The target is a Bet v I/Major latex protein domain-containing protein from Papaver.

Target sequence: MAQIHKVEGQFVAKSHADKLYNMITHGAPTLPKYVPQLVRKCQVLPEEGEIRLGSIYVWDYAVGATEGILSTVRTKNKITAVDHKNMSITYTVFEGYLTVDYPSFDINIDVTPIHGGGSDKSMVKWSFKYEKENEHVPTPTSFIKFFEAFFKELDAKMLEHES

Starting minibinder sequence: NEKEIFKKIEEMINELRNSKSDTIENVKDEKEKKIIKKIKYSFYMEAKIIIFQFDLSESDKKYLVKQARELSLDKLIELTKKLKKLLEEVEKQ

Computed backbone of the complex, before any changes:
Amino acid sequence: MAQIHKVEGQFVAKSHADKLYNMITHGAPTLPKYVPQLVRKCQVLPEEGEIRLGSIYVWDYAVGATEGILSTVRTKNKITAVDHKNMSITYTVFEGYLTVDYPSFDINIDVTPIHGGGSDKSMVKWSFKYEKENEHVPTPTSFIKFFEAFFKELDAKMLEHES
Amino acid sequence: NEKEIFKKIEEMINELRNSKSDTIENVKDEKEKKIIKKIKYSFYMEAKIIIFQFDLSESDKKYLVKQARELSLDKLIELTKKLKKLLEEVEKQ
Repeated sequence: MAQIHKVEGQFVAKSHADKLYNMITHGAPTLPKYVPQLVRKCQVLPEEGEIRLGSIYVWDYAVGATEGILSTVRTKNKITAVDHKNMSITYTVFEGYLTVDYPSFDINIDVTPIHGGGSDKSMVKWSFKYEKENEHVPTPTSFIKFFEAFFKELDAKMLEHES
Repeated sequence: NEKEIFKKIEEMINELRNSKSDTIENVKDEKEKKIIKKIKYSFYMEAKIIIFQFDLSESDKKYLVKQARELSLDKLIELTKKLKKLLEEVEKQ
């Protein structure tokens, strides 16, 4: 039985939860307009219709390995769980550079509103659940850092766009 | 062509695997060993990213990366140099 690893993170966004959730799901193909230095391209298949179980996201995004040089990589993720009412979505990575060292890799994103204090903010909780190919595979630190930067930068850019 | 690219990368890895090791891997201090392991993984990650940029099947890319994963630090450094050069040559076509 392979051991399942989990990493979690969170971010308090100033954007409203529904706007943030819609941007990262239905609006994902427009993400390069907001955060081009992190997301170079995103395509959702099928291109028409609702985001649902089995929808495929093709991502081109920037990662660094040694000395901070960024390279564009491609991954393909399939929606394997979704609850739009509660703004929860799970992607399974099935193609790309992550699949060599992580034979299973699931990404869950939950966005919830935060009420109070006179303004509505949101909590983004994200997690990875993954298997490691062998005991020497480290935690995917580059990908964790990408997610941390992504939500922070996206939130800031969405607020700029609205002003 | 995919077959030629695959063979070139496989040959790079095989030649490096069969060459004599550099003295870098002879470090005895446990703290230095941990630092070298982290640096080694960084170069392995770079090699993996470069291999995945070639126009190869997913199975071929995975196979090549798994072969590269076993190389020592000095050999991974040399591999990434060779891979970057090959990628540049392929992209100019």

All structures and binding effects described here come from computed models of the complex, not from measurements.

What does E46L+E58D, in the binder's second and third helices, do to the starting design? Predicted binding is essentially unchanged. Leu46 trades a hydrogen bond to the target's Thr66 for packing on its Ile69. The shorter Asp58 loses contact with the target's Gly96 backbone and no longer packs on its Glu95, though the like charges remain close. Gains and losses may cancel, and the starting design remains the parent, the best so far, on which the next swaps are made.

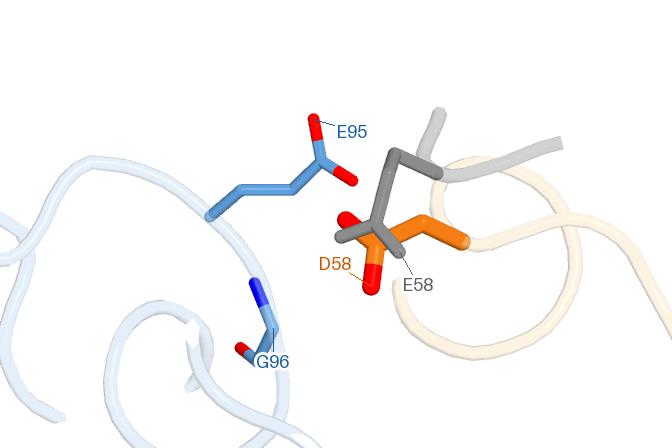
E58D near the target's Glu95 and Gly96, with the old side chain in gray, the new one in orange and target residues in blue. Each close-up shows one of several predicted models, with close polar atoms joined by dashes; the text goes by what most predictions agree on, which may be fewer bonds.

What happens with Y41W+M45W, a turn apart on the second helix? The pair is predicted to strengthen binding. Tyr41 packed only on the target's Pro138, whereas Trp41 also reaches Asp101, His136 and Val137 and hydrogen-bonds to the His136 backbone. Trp45 keeps methionine's contact with the target's Tyr97 and adds Tyr102. The larger rings plausibly bury more surface, although neither swap can be credited alone. Both carry forward.

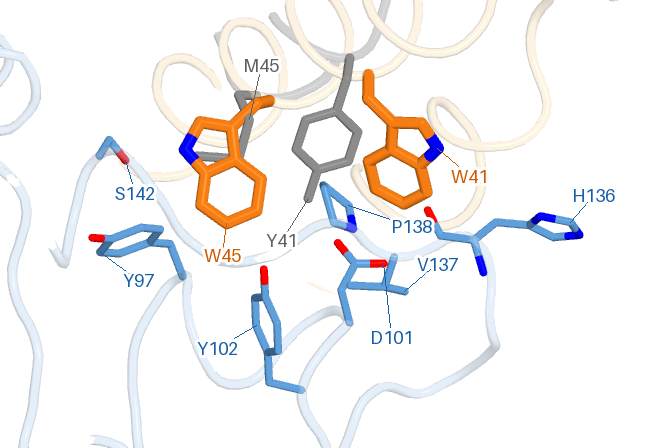
Y41W+M45W with the target's Tyr97, Asp101, Tyr102, His136, Val137 and Pro138.

How does S42A+E46D, shortening two side chains on the same helix, fare? It comes out level in the prediction. Neither Ser42 nor Glu46 has a steady contact in this parent. Ala42 only grazes the target's Thr66, while Asp46 packs on Ala65 and Thr66 and hydrogen-bonds to Thr66, including its backbone. These new contacts bring no clear gain, and the parent stays.

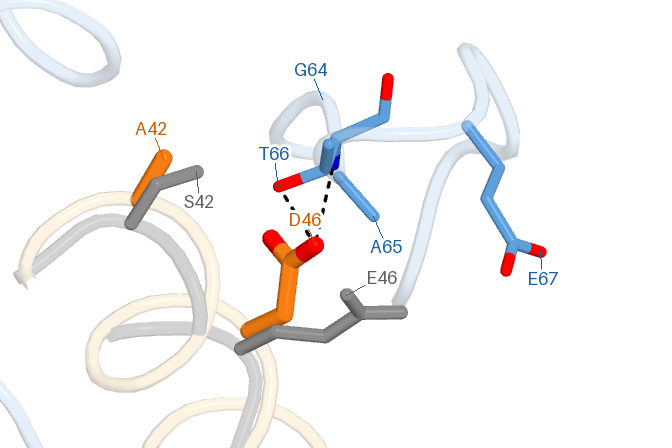
S42A+E46D beside the target's Gly64, Ala65, Thr66 and Glu67.

Does K84R, on the binder's fourth helix, make a difference? It is predicted to be harmless, but no help. The swap preserves the positive charge, and neither side chain holds a steady contact with the target, so there is little to change. It is not kept.

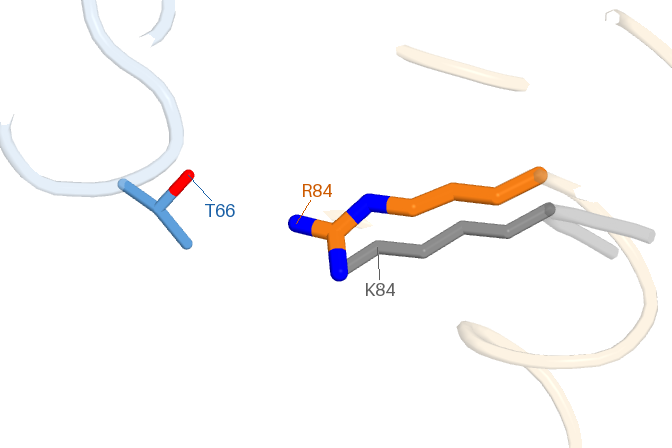
K84R with the target's Thr66.

What about E46D+I49Y+K66R, spanning the second and third helices? The modelled interaction gets stronger. Asp46 hydrogen-bonds to Thr66 and the backbone of Ala65 and Thr66 in a target loop, where Glu46 had no steady hold. Tyr49 retains isoleucine's packing on the target's Val63 and Val73, extends to Gly64 and Tyr97, and hydrogen-bonds to Ser142. Where Lys66 only brushed the target's Val100, Arg66 packs on it and forms a salt bridge with Glu133.

Because E46D gave no clear gain alongside S42A, the benefit may lie in the other swaps or in the combination. All three enter the new parent.

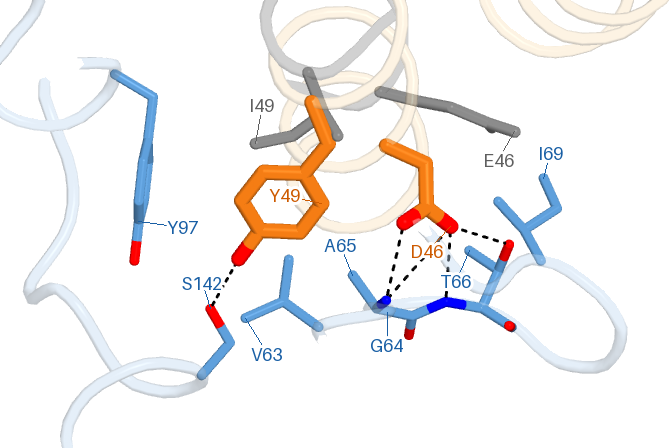
I49Y+E46D with the target's Val63, Gly64, Ala65, Thr66, Ile69, Tyr97 and Ser142.

How does the binder respond to K48Y+K62L+V65W, also spread over the second and third helices? This design is predicted to weaken binding greatly. In the parent, Lys48 forms a salt bridge with the target's Asp101 and a hydrogen bond to its Tyr97 backbone, Lys62 hydrogen-bonds to its Thr99, and all three residues pack on its Val100. The new complex cannot be modelled reliably, so its contacts are uncertain. Losing positive charge and crowding Val100 with rings are both plausible causes. The parent stands.

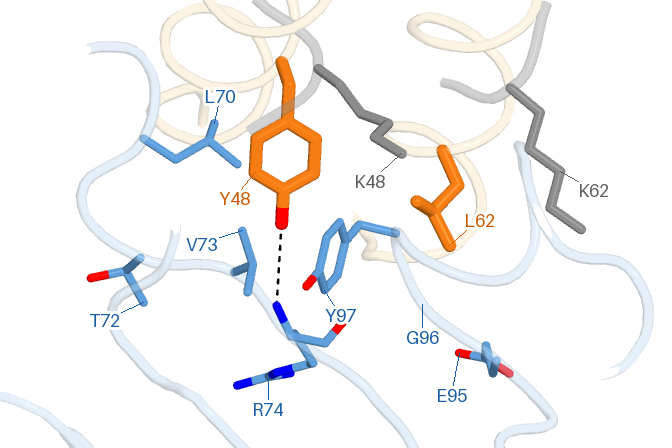
K48Y+K62L with the target's Leu70, Thr72, Val73, Arg74, Glu95, Gly96 and Tyr97.

What follows from F43Y+D46E, adding a hydroxyl and a methylene on the second helix? The design comes out far behind in the prediction. Phe43 packed on the target's Thr66 and Asp46 hydrogen-bonded to the same loop, but neither replacement keeps a steady contact. Glutamate has the same charge as aspartate, so reach may matter here, though the tyrosine could share the blame. Neither swap is kept.

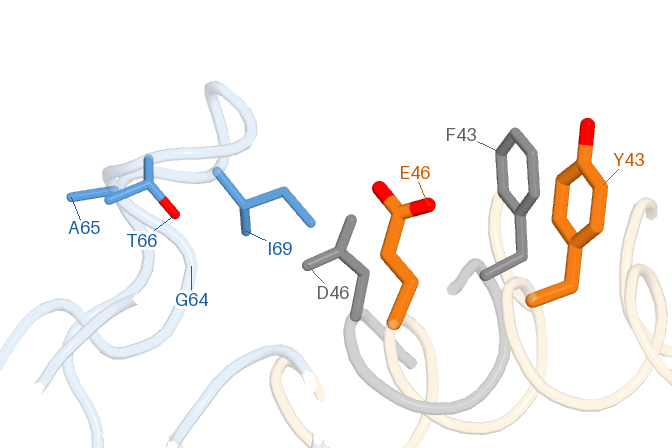
F43Y+D46E beside the target's Gly64, Ala65, Thr66 and Ile69.

What if E58F+R66Y puts aromatic rings on the third helix? Predicted binding weakens sharply. Phe58 removes the like-charge pairing with the target's Glu95 and packs on Glu95 and Gly96. Tyr66 still touches the target's Val100 but cannot form arginine's salt bridge with Glu133, and the binder's Trp45 also loses the target's Tyr97. The missing charge pair is a reasonable suspect, but the swaps are not separated. The parent is retained.

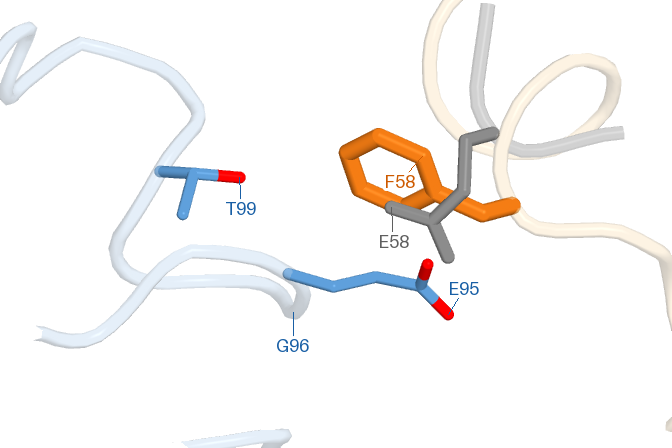
E58F with the target's Glu95, Gly96 and Thr99.

What does E58Q do by itself? The prediction hardly moves. Gln58 packs on the target's Glu95 as glutamate did, without the negative charge. This suggests that the repulsion costs little, perhaps because water screens it. Glu58 stays.

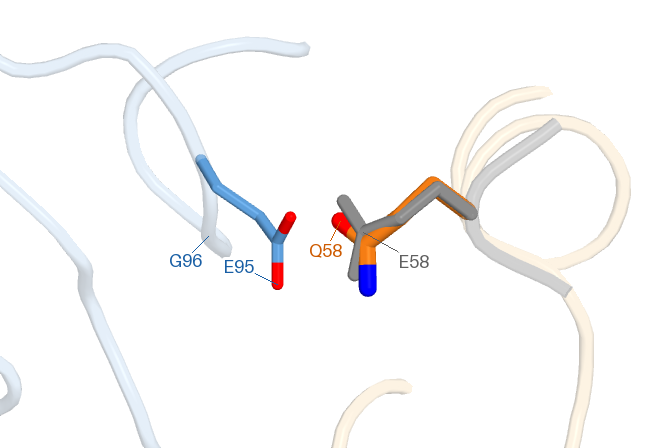
E58Q beside the target's Glu95 and Gly96.

And R69H, farther along the third helix? It is expected to hurt. Arg69 forms salt bridges with the target's Asp101 and Glu133, while histidine, shorter and mostly neutral, makes no steady contact. As a lone swap, this is good evidence that the acidic patch favors a long, positive side chain. Arg69 remains.

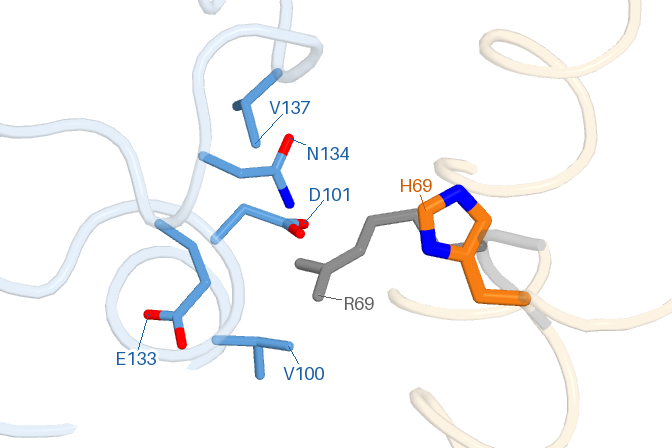
R69H with the target's Val100, Asp101, Glu133, Asn134 and Val137.

How does K28P, in a binder loop, turn out? It is predicted to be harmless. Proline restricts the backbone, but neither residue has a steady target contact. The binder's Trp45 loses contact with the target's Pro140 at no evident cost, and the parent is unchanged.

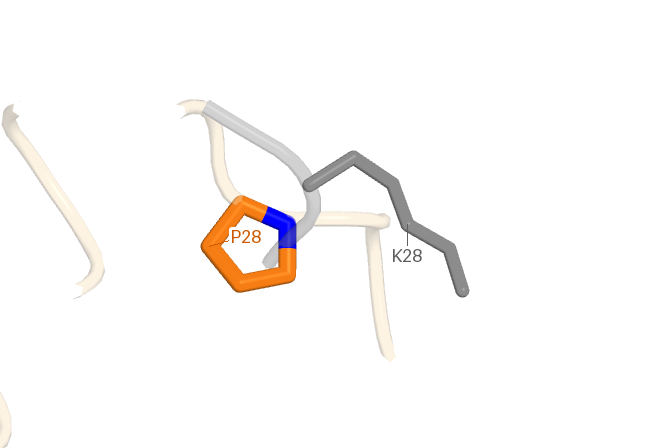
K28P, with no target residue close enough to be drawn.

What is the effect of F43L, on the second helix? The modelled interaction gets weaker. Phenylalanine packs on the target's Thr66, which leucine scarcely reaches. Hydrophobicity alone therefore seems insufficient, and the flat ring probably supplies the fit. Phe43 is kept.

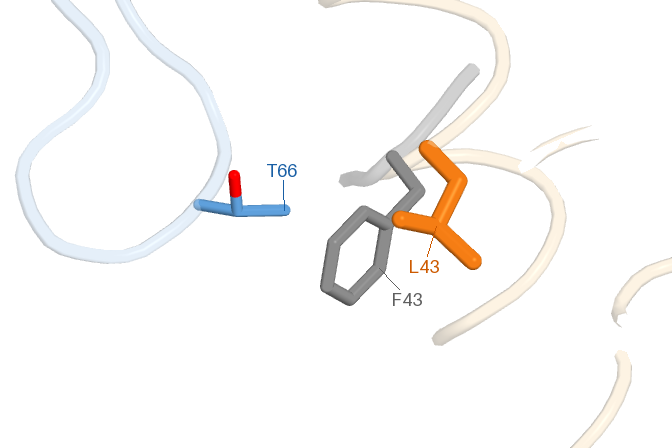
F43L beside the target's Thr66.

What happens when W45E replaces a ring on that helix with an acid? The swap is predicted to strengthen binding. Trp45 packed on the target's Tyr97, Leu98, Tyr102 and Pro140, and Glu45 gives all this up for a hydrogen bond to Ser142. Meanwhile the binder's Trp41 gains packing on the target's Asp101 and Val137, and its Phe52 on Val100. A smaller, polar residue may let its neighbors settle better, although the contacts alone do not fully explain the gain. This design becomes the parent.

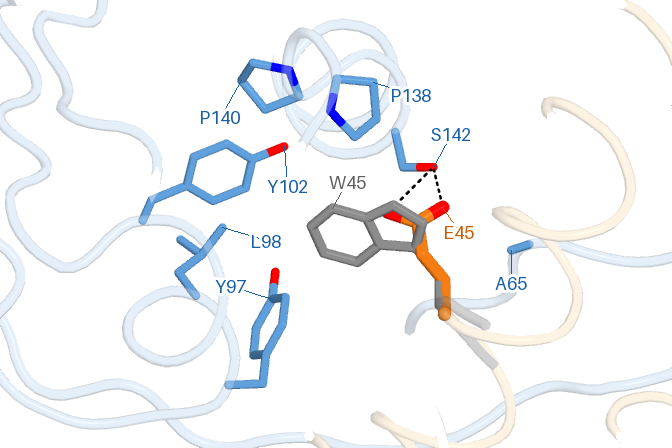
W45E with the target's Ala65, Tyr97, Leu98, Tyr102, Pro138, Pro140 and Ser142.

Where does D46E+Q53L+R69D, across the second and third helices, land? It falls far behind in the prediction. Glu46 again loses aspartate's hold on the target's Ala65 and Thr66. Leu53 cannot make glutamine's hydrogen bonds to the target's Ser71 and Thr72 backbone. Asp69 hydrogen-bonds to the target's Asn134 but forfeits the salt bridges to Asp101 and Glu133. Any of these losses could contribute, and the parent holds.

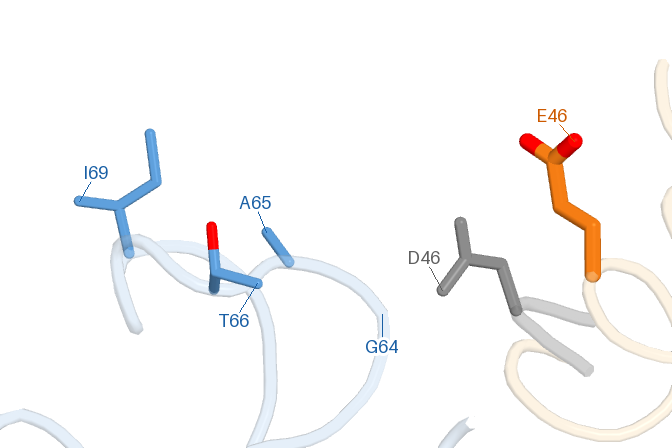
D46E beside the target's Gly64, Ala65, Thr66 and Ile69.

Does E58Q+K84R behave differently from its separate swaps? No, predicted binding again stays about the same. Gln58 still packs on the target's Glu95, and Arg84 now packs on its Ile69, which lysine only skimmed. Both contacts appear peripheral, and neither swap is adopted.

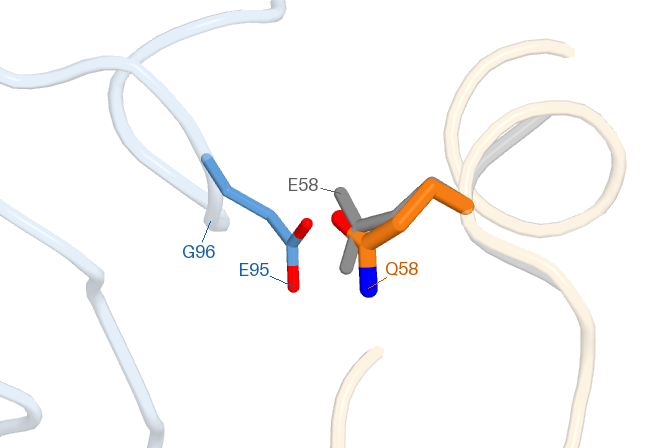
E58Q with the target's Glu95 and Gly96.

What comes of W41N+R66K, on the second and third helices? The pair is predicted to be very harmful. Asn41 keeps only Pro138 of the target surface that tryptophan covered, losing Asp101 and Val137, and the binder's Glu45 loses its bond to the target's Ser142. Lys66 preserves the salt bridge with the target's Glu133, so the missing ring is the likelier cause, though it is not isolated. The parent stays.

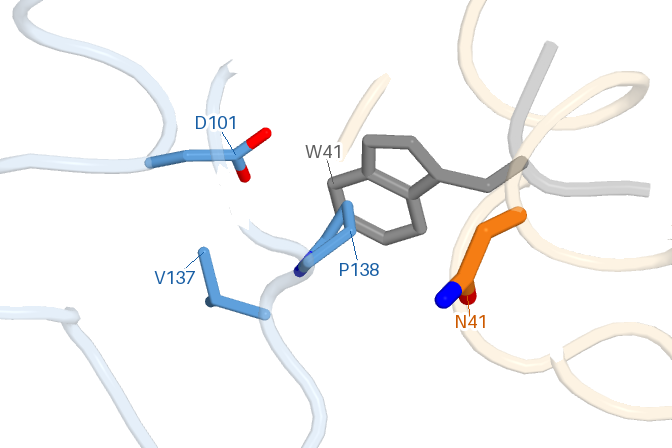
W41N with the target's Asp101, Val137 and Pro138.

The best design overall is thus the one made by W45E. It differs from the start by Y41W+M45E+E46D+I49Y+K66R and comes out far ahead of it in the prediction, with a confidently modelled interface.

Final sequence: NEKEIFKKIEEMINELRNSKSDTIENVKDEKEKKIIKKIKWSFYEDAKYIIFQFDLSESDKKYLVRQARELSLDKLIELTKKLKKLLEEVEKQ

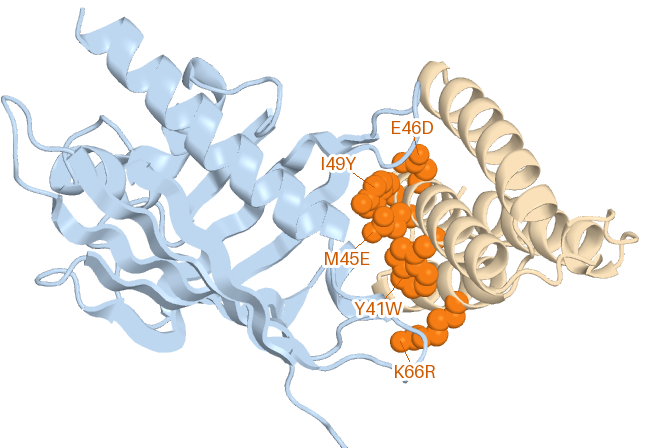
The whole final complex, with the target in pale blue, the binder in pale orange and side chains that differ from the start as orange spheres.

The predictions favor a binder whose second helix lays aromatic rings on the target: Trp41 on Val137 and Pro138, Phe43 on Thr66, and Tyr49 and Phe52 around Tyr97. Among these sit polar residues, with the short Asp46 bonding to the target's Ala65 and Thr66, Glu45 to its Ser142, and Gln53 to its Ser71 and Thr72. The target's acidic Asp101 and Glu133 are met by the binder's positive Lys48, Arg66 and Arg69, while its Val100 is covered by the binder's Phe52, Lys62 and Val65. Single swaps support Phe43, Glu45 and Arg69 most directly, and the rest is inferred from combinations and contacts.

The models argue against removing those positive charges, shrinking the rings at binder positions 41 and 43, or lengthening Asp46 to glutamate. They also warn against assuming that bulk helps, since position 45 does better with glutamate than with tryptophan. The swaps at binder positions 28 and 84, and glutamine at 58, offer little predicted gain.